The target was an amidohydrolase from a Planctomycetota bacterium, and the starting design was an 80-residue minibinder.

Target sequence: MTAESDDPKAILDRAAPQLAHLWMIRTFLKHAEEVQDHDDVLEVPRALFDAIRAAEPSMEAGDYTRALHKLRGKFPKVEAARDLYLARYREISDHTNHQMAALSLDAAVKALGEIISVKGTG

Starting binder sequence: FSFFFLRAFLLILSRNDPESIAEAVRAVLIAARAYLKRYPDDKEVREELREVIEEMIKSGKGVTPEEMEELKRLEARLKQ

Backbone model:
């Protein structure tokens, strides 16, 4: 079990629920009316989209090493997007959907980071 | 709370944009497969997915015939 935890395919299989969750948050934010007038906040769904799309072609080709590399490369921007939304969501709306989206984004990004984190040195 | 899938779907549905609705249906199906594979017996996972899946079946919007069949299979699974 632990011997396979470094396998890129196994890592991506573990990440799949979080990636799907991030895609749903991206879809919510992309279409939320109250976000449309906040150009800086629109960077959040864009960063989520970019990270998932960067890995997707390699995933489909079965090149899981490249897919994981792409995802890791995009992850800092995903973290920054999470930080931005956590800082801004109350300004955008008092609606509980944004509070829940913020909590969900924070949890999903933390879980994804733990799953894809690199131990050791490159 | 961690998933908020139903709330997000209802918002997207209210925008009445066919492309956005179809994207949301696809996202929920991907999430359902991934979460149920990893956490098949988790009560909160099952409940959260069941709620959004029932709403997608009820609305029928943005759902292909193949996706509708999958949603109904998932619904039956989640009611066990």
């Amino acid at each position: 079990m632990t011997a396979e935890s470094d396998d890129p395919k196994a890592i991506l299989d573990r990440a799949a629920p979080q990636l799907a969750h991030l895609w749903m948050i991206r879809t919510f934010l992309k279409h939320a009316e109250e976000v449309q007038d906040h150009d800086d906040v629109l960077e959040v769904p864009r960063a989520l989209f970019d990270a998932i799309r960067a890995a997707e072609p390699s995933m489909e080709a079965g090149d899981y090493t490249r897919a994981l590399h792409k995802l890791r490369g995009k992850f800092p921007k995903v973290e920054a997007a999470r930080d931005l939304y956590l800082a801004r969501y109350r300004e955008i709306s008092d609606h509980t959907n944004h509070q829940m989206a913020a909590l969900s984004l924070d949890a999903a990004v933390k879980a994804l980071g733990e799953i894809i984190s690199v131990k050791g040195t490159g | 709370f961690s998933f908020f899938f139903l709330r997000a779907f209802l918002l997207i549905l209210s925008r009445n944009d066919p492309e956005s609705i179809a994207e949301a249906v696809r996202a929920v199906l991907i999430a359902a497969r991934a979460y149920l594979k990893r956490y098949p017996d988790d009560k909160e996972v099952r409940e959260e997915l069941r709620e959004v899946i029932e709403e997608m079946i009820k609305s029928g919007k943005g759902v292909t015939p193949e996706e509708m069949e999958e949603l109904k299979r998932l619904e039956a699974r989640l009611k066990q």

All structures and binding outcomes here were computational estimates, and none was measured.

The binder laid two helices against a helical face of the target. From helix 1, Phe4, Phe5, Ala8 and Leu11 covered a largely hydrophobic patch around target Met24, Ile25 and Phe28. From helix 2, Ser20 hydrogen-bonded to target His31, Glu23 formed salt bridges with target Arg26 and Lys30, and Ala34, Tyr35 and Arg38 gathered around target Pro17. Every mutation was made in the binder, on the best design so far, called the reference.

## Design 1: F1G, I30M

The predicted interface after F1G and I30M was less stable than the starting one. Binder Phe1 had rested against target Met100, and binder Ile30 had grazed target Ala20. The variant could not be placed reliably, so contacts did not reveal the cause. The starting design remained the reference.

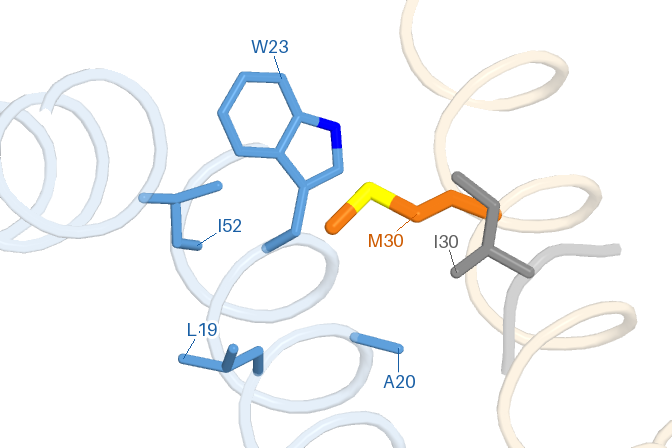
I30M is shown with the old side chain in gray, the new one in orange, and target Leu19, Ala20, Trp23 and Ile52 in blue. Each close-up shows one of several predicted models, with close polar atoms joined by dashes; some don't hold up in repeat predictions, and the text doesn't count them.

## Design 2: F1G, S20A

F1G with S20A gave a better predicted binder than the reference. Gly1 made no lasting contact, while binder Ala20 stayed against target His31 without serine's hydrogen bond. Alanine favors helices and may have steadied helix 2, though its effect was not isolated. Both mutations were carried forward.

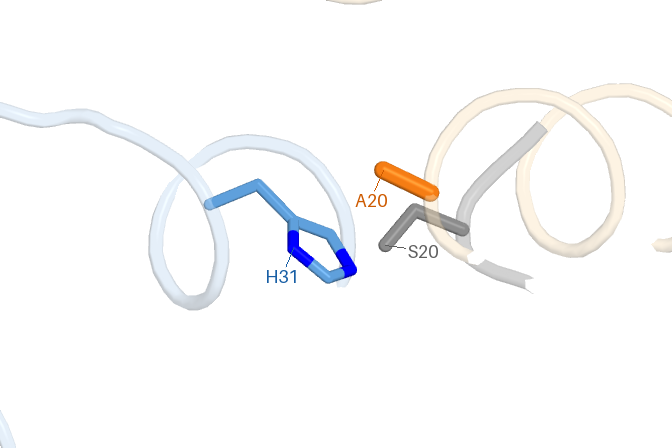
S20A is shown beside target His31.

## Design 3: I30V, A34E

The I30V, A34E variant was expected to be much less able to bind, and was dropped. No dependable bound arrangement emerged. Binder Ala34 had sat against target Ala16 and Pro17, where a long, charged glutamate may fit poorly, although I30V could also have contributed.

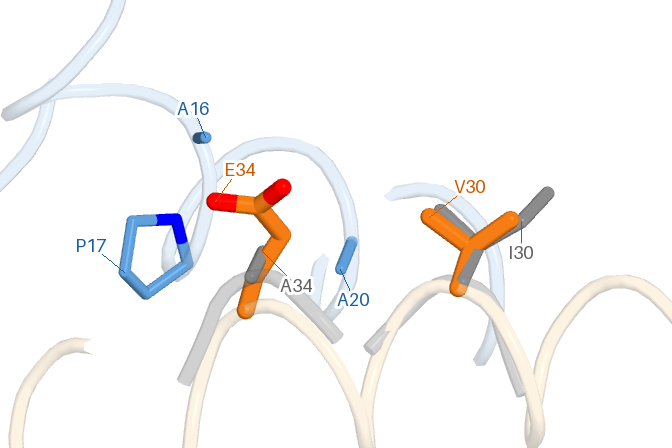
A34E and I30V are shown with target Ala16, Pro17 and Ala20.

## Design 4: A20N, E67D

After A20N and E67D, the modelled interface was far less stable, and neither was kept. The binder's placement became uncertain. Its Ala20 had touched target His31, whereas its Glu67 had no regular partner, making the larger, polar asparagine the likelier cause.

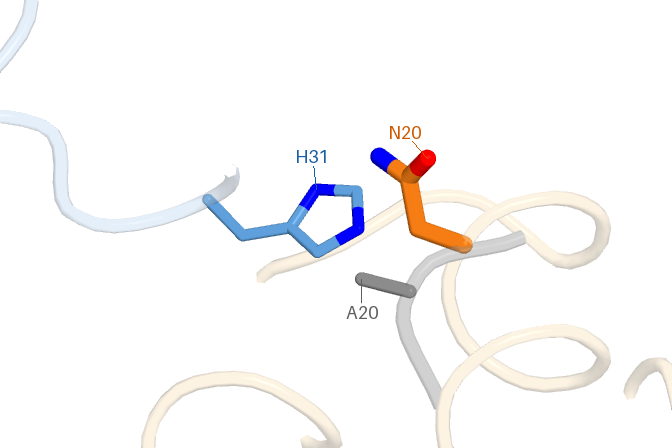
A20N is shown next to target His31.

## Design 5: L11F, I12L

L11F and I12L were predicted to improve binding over the reference. Binder Phe11 kept leucine's contact with target Phe28 and also reached His31 and Ala32, while binder Leu12 exchanged target Thr27 for His31. Elsewhere, binder Phe4 gained a backbone hydrogen bond to target His21, and binder Lys37 a salt bridge to target Asp13. This broader coverage may have helped, and the pair entered the reference.

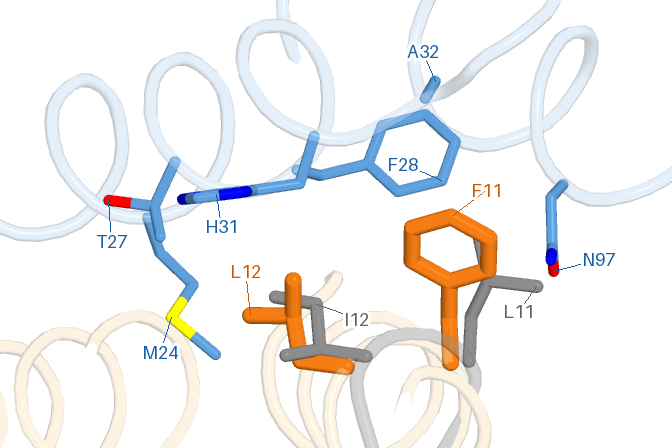
L11F and I12L are shown with target residues including Thr27, Phe28, His31 and Ala32.

## Design 6: S2F, F4Y

The S2F, F4Y variant was computed to be better able to bind. Binder position 2 left target Ser104 and set its new ring against His21 and Met24. Tyr4 kept only target Met100 among its former partners, while binder Phe5 picked up target Ile25, Phe28 and Ala101. Helix 1 seemed to have resettled favorably on the hydrophobic patch. Both mutations were retained.

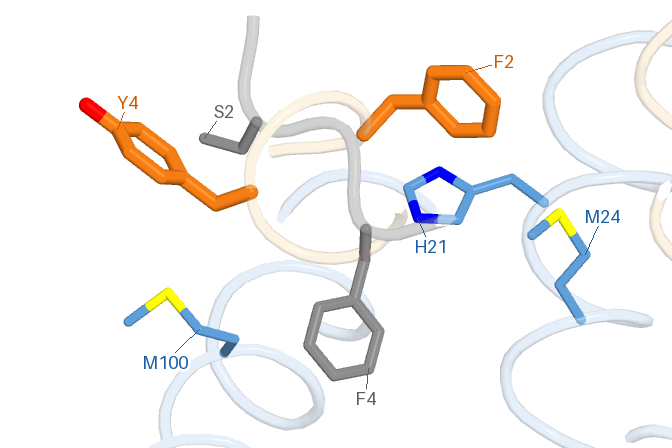
F4Y and S2F are shown with target His21, Met24 and Met100, with the old binder superimposed on the new pose.

## Design 7: E23K, R38H

With E23K and R38H, predicted interface stability fell sharply, and the reference stood. No convincing complex was obtained. Lysine put a positive charge where binder Glu23 had paired with target Arg26 and Lys30, so repulsion was plausible, although R38H also altered a neighbor of target Pro17.

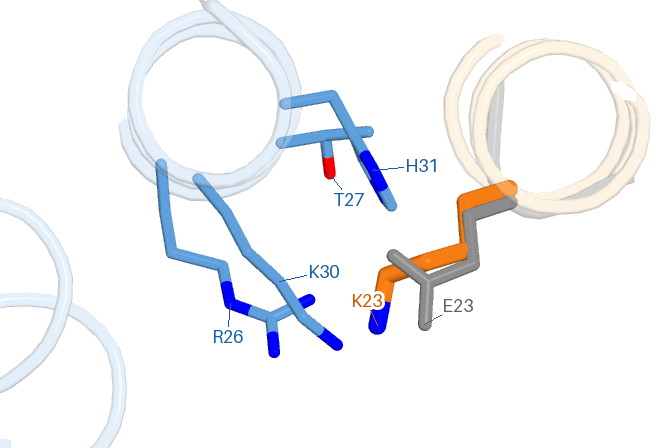
E23K is shown with target Arg26, Thr27, Lys30 and His31, with the variant superimposed on the earlier pose.

## Design 8: Y4A, Y35A

Y4A and Y35A made a far poorer predicted binder and were discarded. Binder Tyr4 had covered target Met100, and Tyr35 had lain against target Pro17 and hydrogen-bonded to its backbone. The variant had no well-defined placement, perhaps because two methyl groups could not replace the surface of two rings.

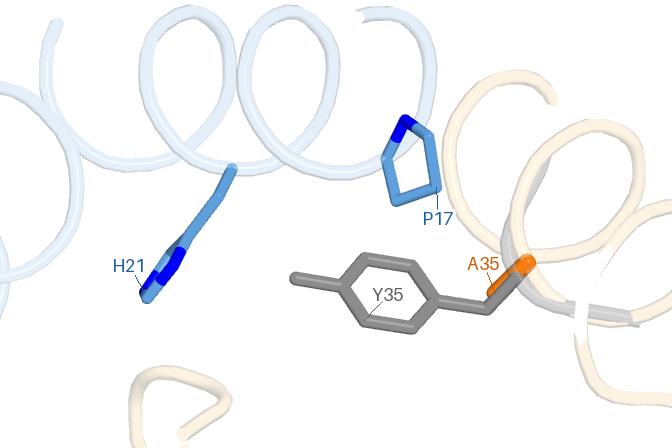
Y35A is shown with target Pro17 and His21.

## Design 9: F5M, F11G

The F5M, F11G variant was expected to bind better than the reference. Binder Met5 contacted target Ile25, Phe28, Ala101 and Ser104, suggesting that a flexible hydrophobic chain suited this site. Binder Phe11 had by then only brushed target Asn97, so glycine sacrificed little contact. Binder Gly1 and Phe2 also gained backbone hydrogen bonds to target Ser104 and His21, respectively. The mutations were adopted together.

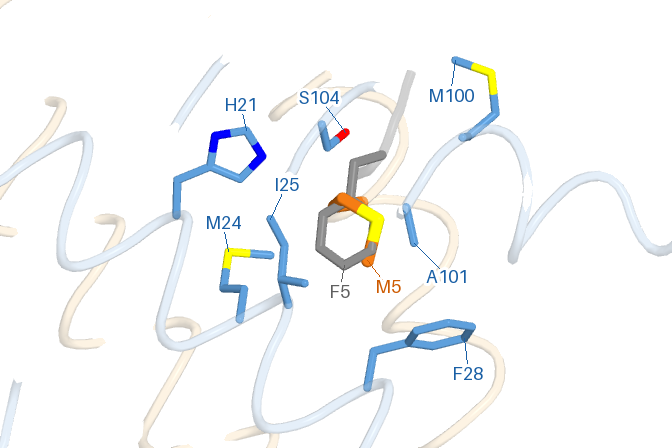
F5M is shown among target residues including Met24, Ile25, Phe28, Ala101 and Ser104.

## Design 10: G1S, E23L

The computed interface after G1S and E23L was much less stable. Binder Ser1 preserved the backbone bond to target Ser104. Leu23 still touched target His31 but lost the hydrogen bond to it and both salt bridges, which probably accounted for much of the decline. The reference was unchanged.

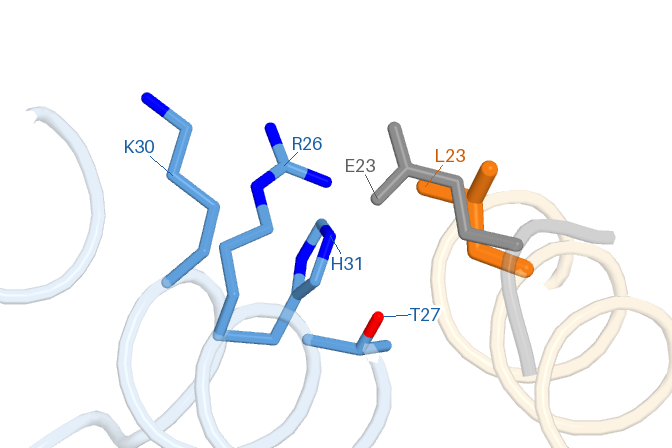
E23L is shown with target Arg26, Thr27, Lys30 and His31.

## Design 11: E19D, E23V

E19D with E23V was predicted to bind far more poorly and was set aside. Binder Asp19 gave up only a marginal contact with target His31. Val23 lay against target Thr27 and His31, but this nonpolar contact apparently could not replace glutamate's charge pairing and hydrogen bond.

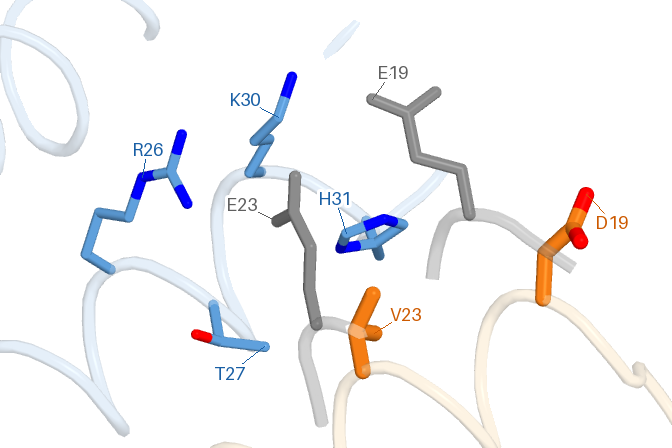
E23V and E19D are shown with target Arg26, Thr27, Lys30 and His31.

## Design 12: E23L, R38E

The E23L, R38E variant was modelled as much less able to bind, and was not kept. In principle, R38E could relieve repulsion from target Arg14. The binder had no reliable position, however, and any such benefit seemed too small to offset losing its Glu23.

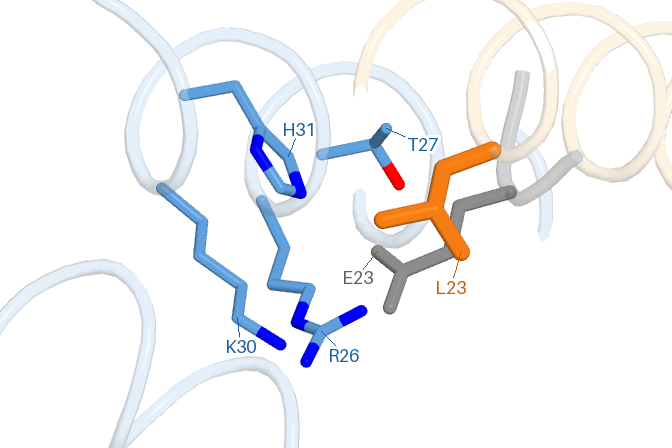
E23L is shown near target Arg26, Thr27, Lys30 and His31.

## Design 13: A8Y, F9Y

After A8Y and F9Y, the interface was predicted to be far less stable. Binder Tyr8 reached target Phe28 and hydrogen-bonded to its backbone, but Tyr9 lost phenylalanine's contacts with target Met24, Thr27 and Phe28. Binder Met5 also left target Ile25 and Phe28. Added bulk or polarity may have displaced helix 1. Neither tyrosine was retained.

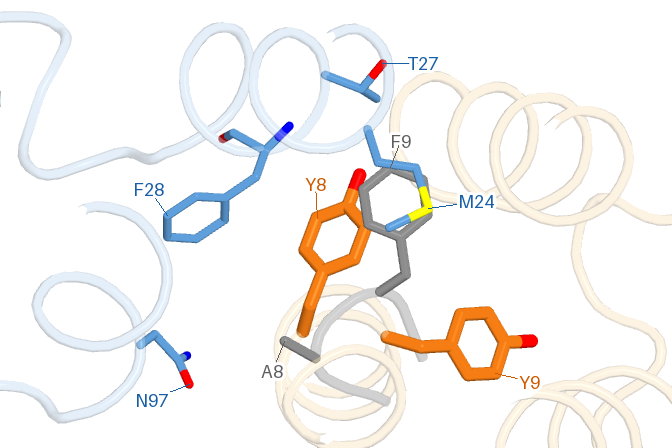
A8Y and F9Y are shown with target Met24, Thr27, Phe28 and Asn97.

## Design 14: A27S, R38L

A27S and R38L yielded a much weaker predicted binder, so the reference stood. Binder Ser27 traded packing against target Met24 for hydrogen bonds to Trp23 and Thr27. Binder Leu38 stayed on target Pro17 and removed a like-charge pairing. These contacts did not readily explain the loss, though burying a hydroxyl may have been costly.

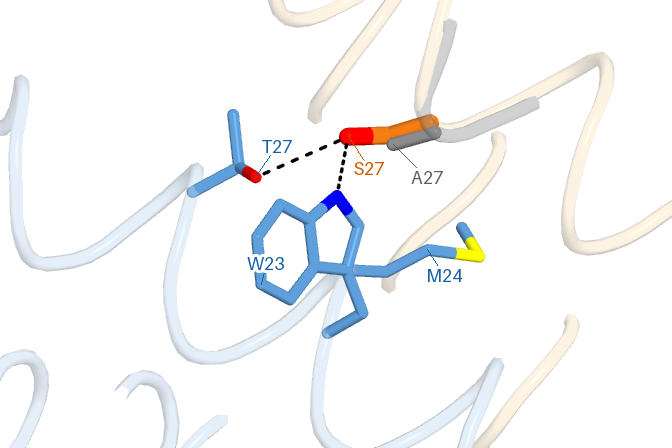
A27S is shown with target Trp23, Met24 and Thr27.

## Design 15: R15K, E23N

The R15K, E23N variant was expected to be less able to bind, and was dropped. Binder Lys15 maintained the hydrogen bond to the backbone of target His31. Asn23 lost both salt bridges but still hydrogen-bonded to that histidine, possibly explaining a milder decline than in the designs with leucine or valine there.

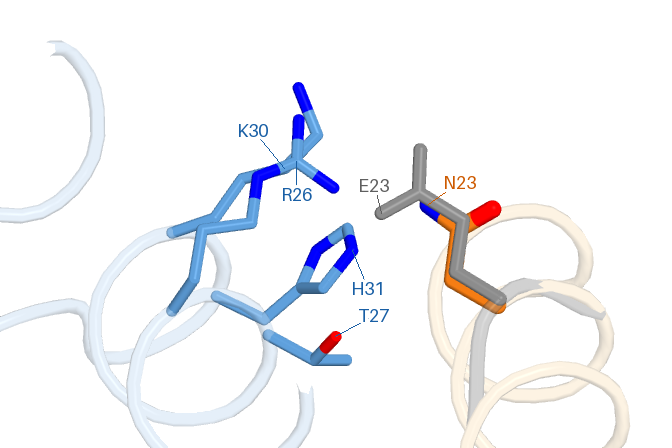
E23N is shown with target Arg26, Thr27, Lys30 and His31.

## Design 16: E23R, Y35F

The modelled interface with E23R and Y35F was far less stable, and both were rejected. No trustworthy pose was found. Binder Arg23 would probably be repelled by target Arg26 and Lys30, while Y35F removed the hydroxyl that had bonded to the backbone of target Pro17.

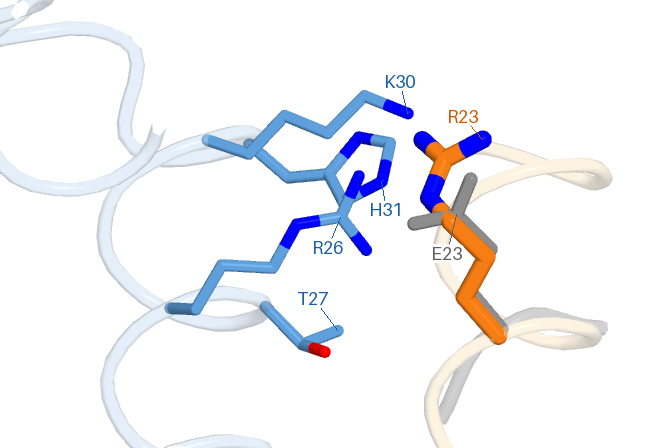
E23R is shown with target Arg26, Thr27, Lys30 and His31, with the variant overlaid on the earlier pose.

## Design 17: A8V, F9M

A8V and F9M produced a better predicted binder than the reference. Binder Ala8 had only skimmed target Asn97, whereas Val8 met target Phe28, and Met9 preserved the contacts with target Met24, Thr27 and Phe28. Binder Met5 added target His21 and Met24, although binder Tyr35 lost its hydrogen bond. Moderately sized nonpolar chains seemed to fit where two tyrosines had not. This became the reference.

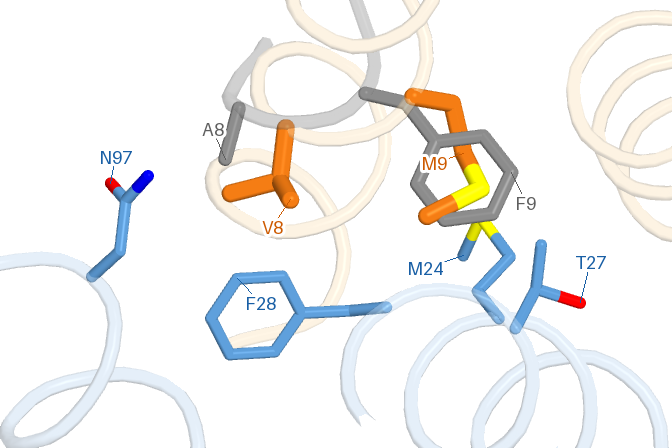
F9M and A8V are shown with target Met24, Thr27, Phe28 and Asn97.

## Design 18: R26D, I30M

The R26D, I30M variant was computed to be about as able to bind as the reference. Binder Met30 extended isoleucine's contact with target Ala20 to Leu19 and Trp23, and binder Asp26 lightly touched that tryptophan. The extra contact brought no evident gain, and neither mutation was adopted.

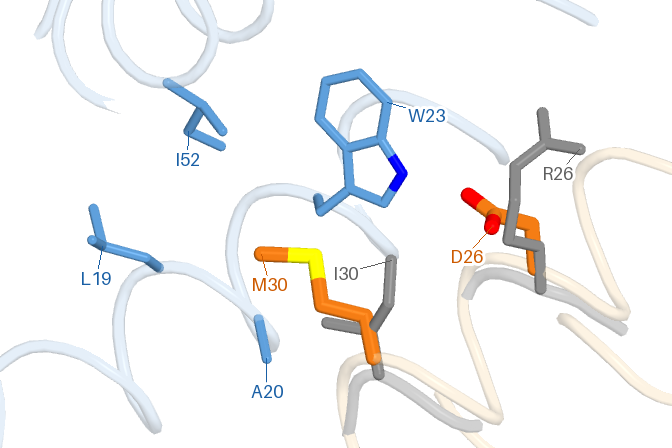
I30M and R26D are shown with target Leu19, Ala20, Trp23 and Ile52.

## Design 19: F3L, I30M

After F3L and I30M, the predicted interface was about as stable as before, and the reference was kept. Binder position 3 had no persistent contact with either side chain, and Met30 again reached target Leu19, Ala20 and Trp23. Methionine thus appeared tolerated in this background, leaving the decline in design 1 unexplained.

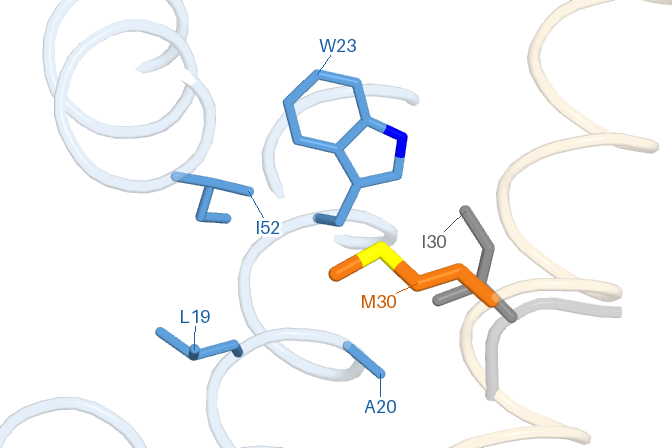
I30M is shown beside target Leu19, Ala20, Trp23 and Ile52.

## The resulting binder

Design 17 was the best overall, with a confidently modelled interface and far better predicted binding than the start. It carried F1G, S2F, F4Y, F5M, A8V, F9M, L11G, I12L and S20A.

Final binder sequence: GFFYMLRVMLGLLSRNDPEAIAEAVRAVLIAARAYLKRYPDDKEVREELREVIEEMIKSGKGVTPEEMEELKRLEARLKQ

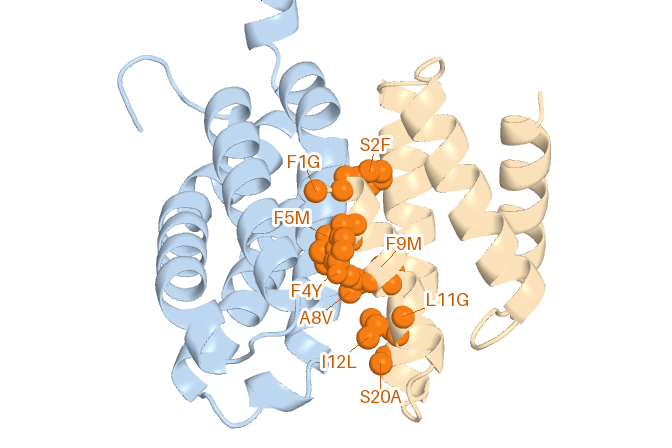
The final complex is shown with the target in pale blue, the binder in pale orange, and side chains that differ from the start as orange spheres.

## What the predictions favored

Because mutations came in pairs, preferences at single positions remained inferences. On helix 1, the predictions favored a well-fitted hydrophobic face over target His21, Met24, Ile25, Phe28 and Ala101: an aromatic ring at binder position 2, flexible methionines at 5 and 9, and a compact valine at 8. Binder Tyr4 covered target Thr96, Asn97 and Met100, while positions 1 and 11 needed no side chain in the final arrangement.

On helix 2, the clearest preference was for glutamate at binder position 23, facing target Arg26, Lys30 and His31. Every design that replaced it had weaker predicted binding, especially those with nonpolar or positive residues there. The favored designs also kept small alanines at binder positions 20, 27 and 34, and Tyr35 against target Pro17. The predictions argued against larger or more polar residues at those alanines, paired tyrosines at 8 and 9, and removing the rings at 4 and 35 together.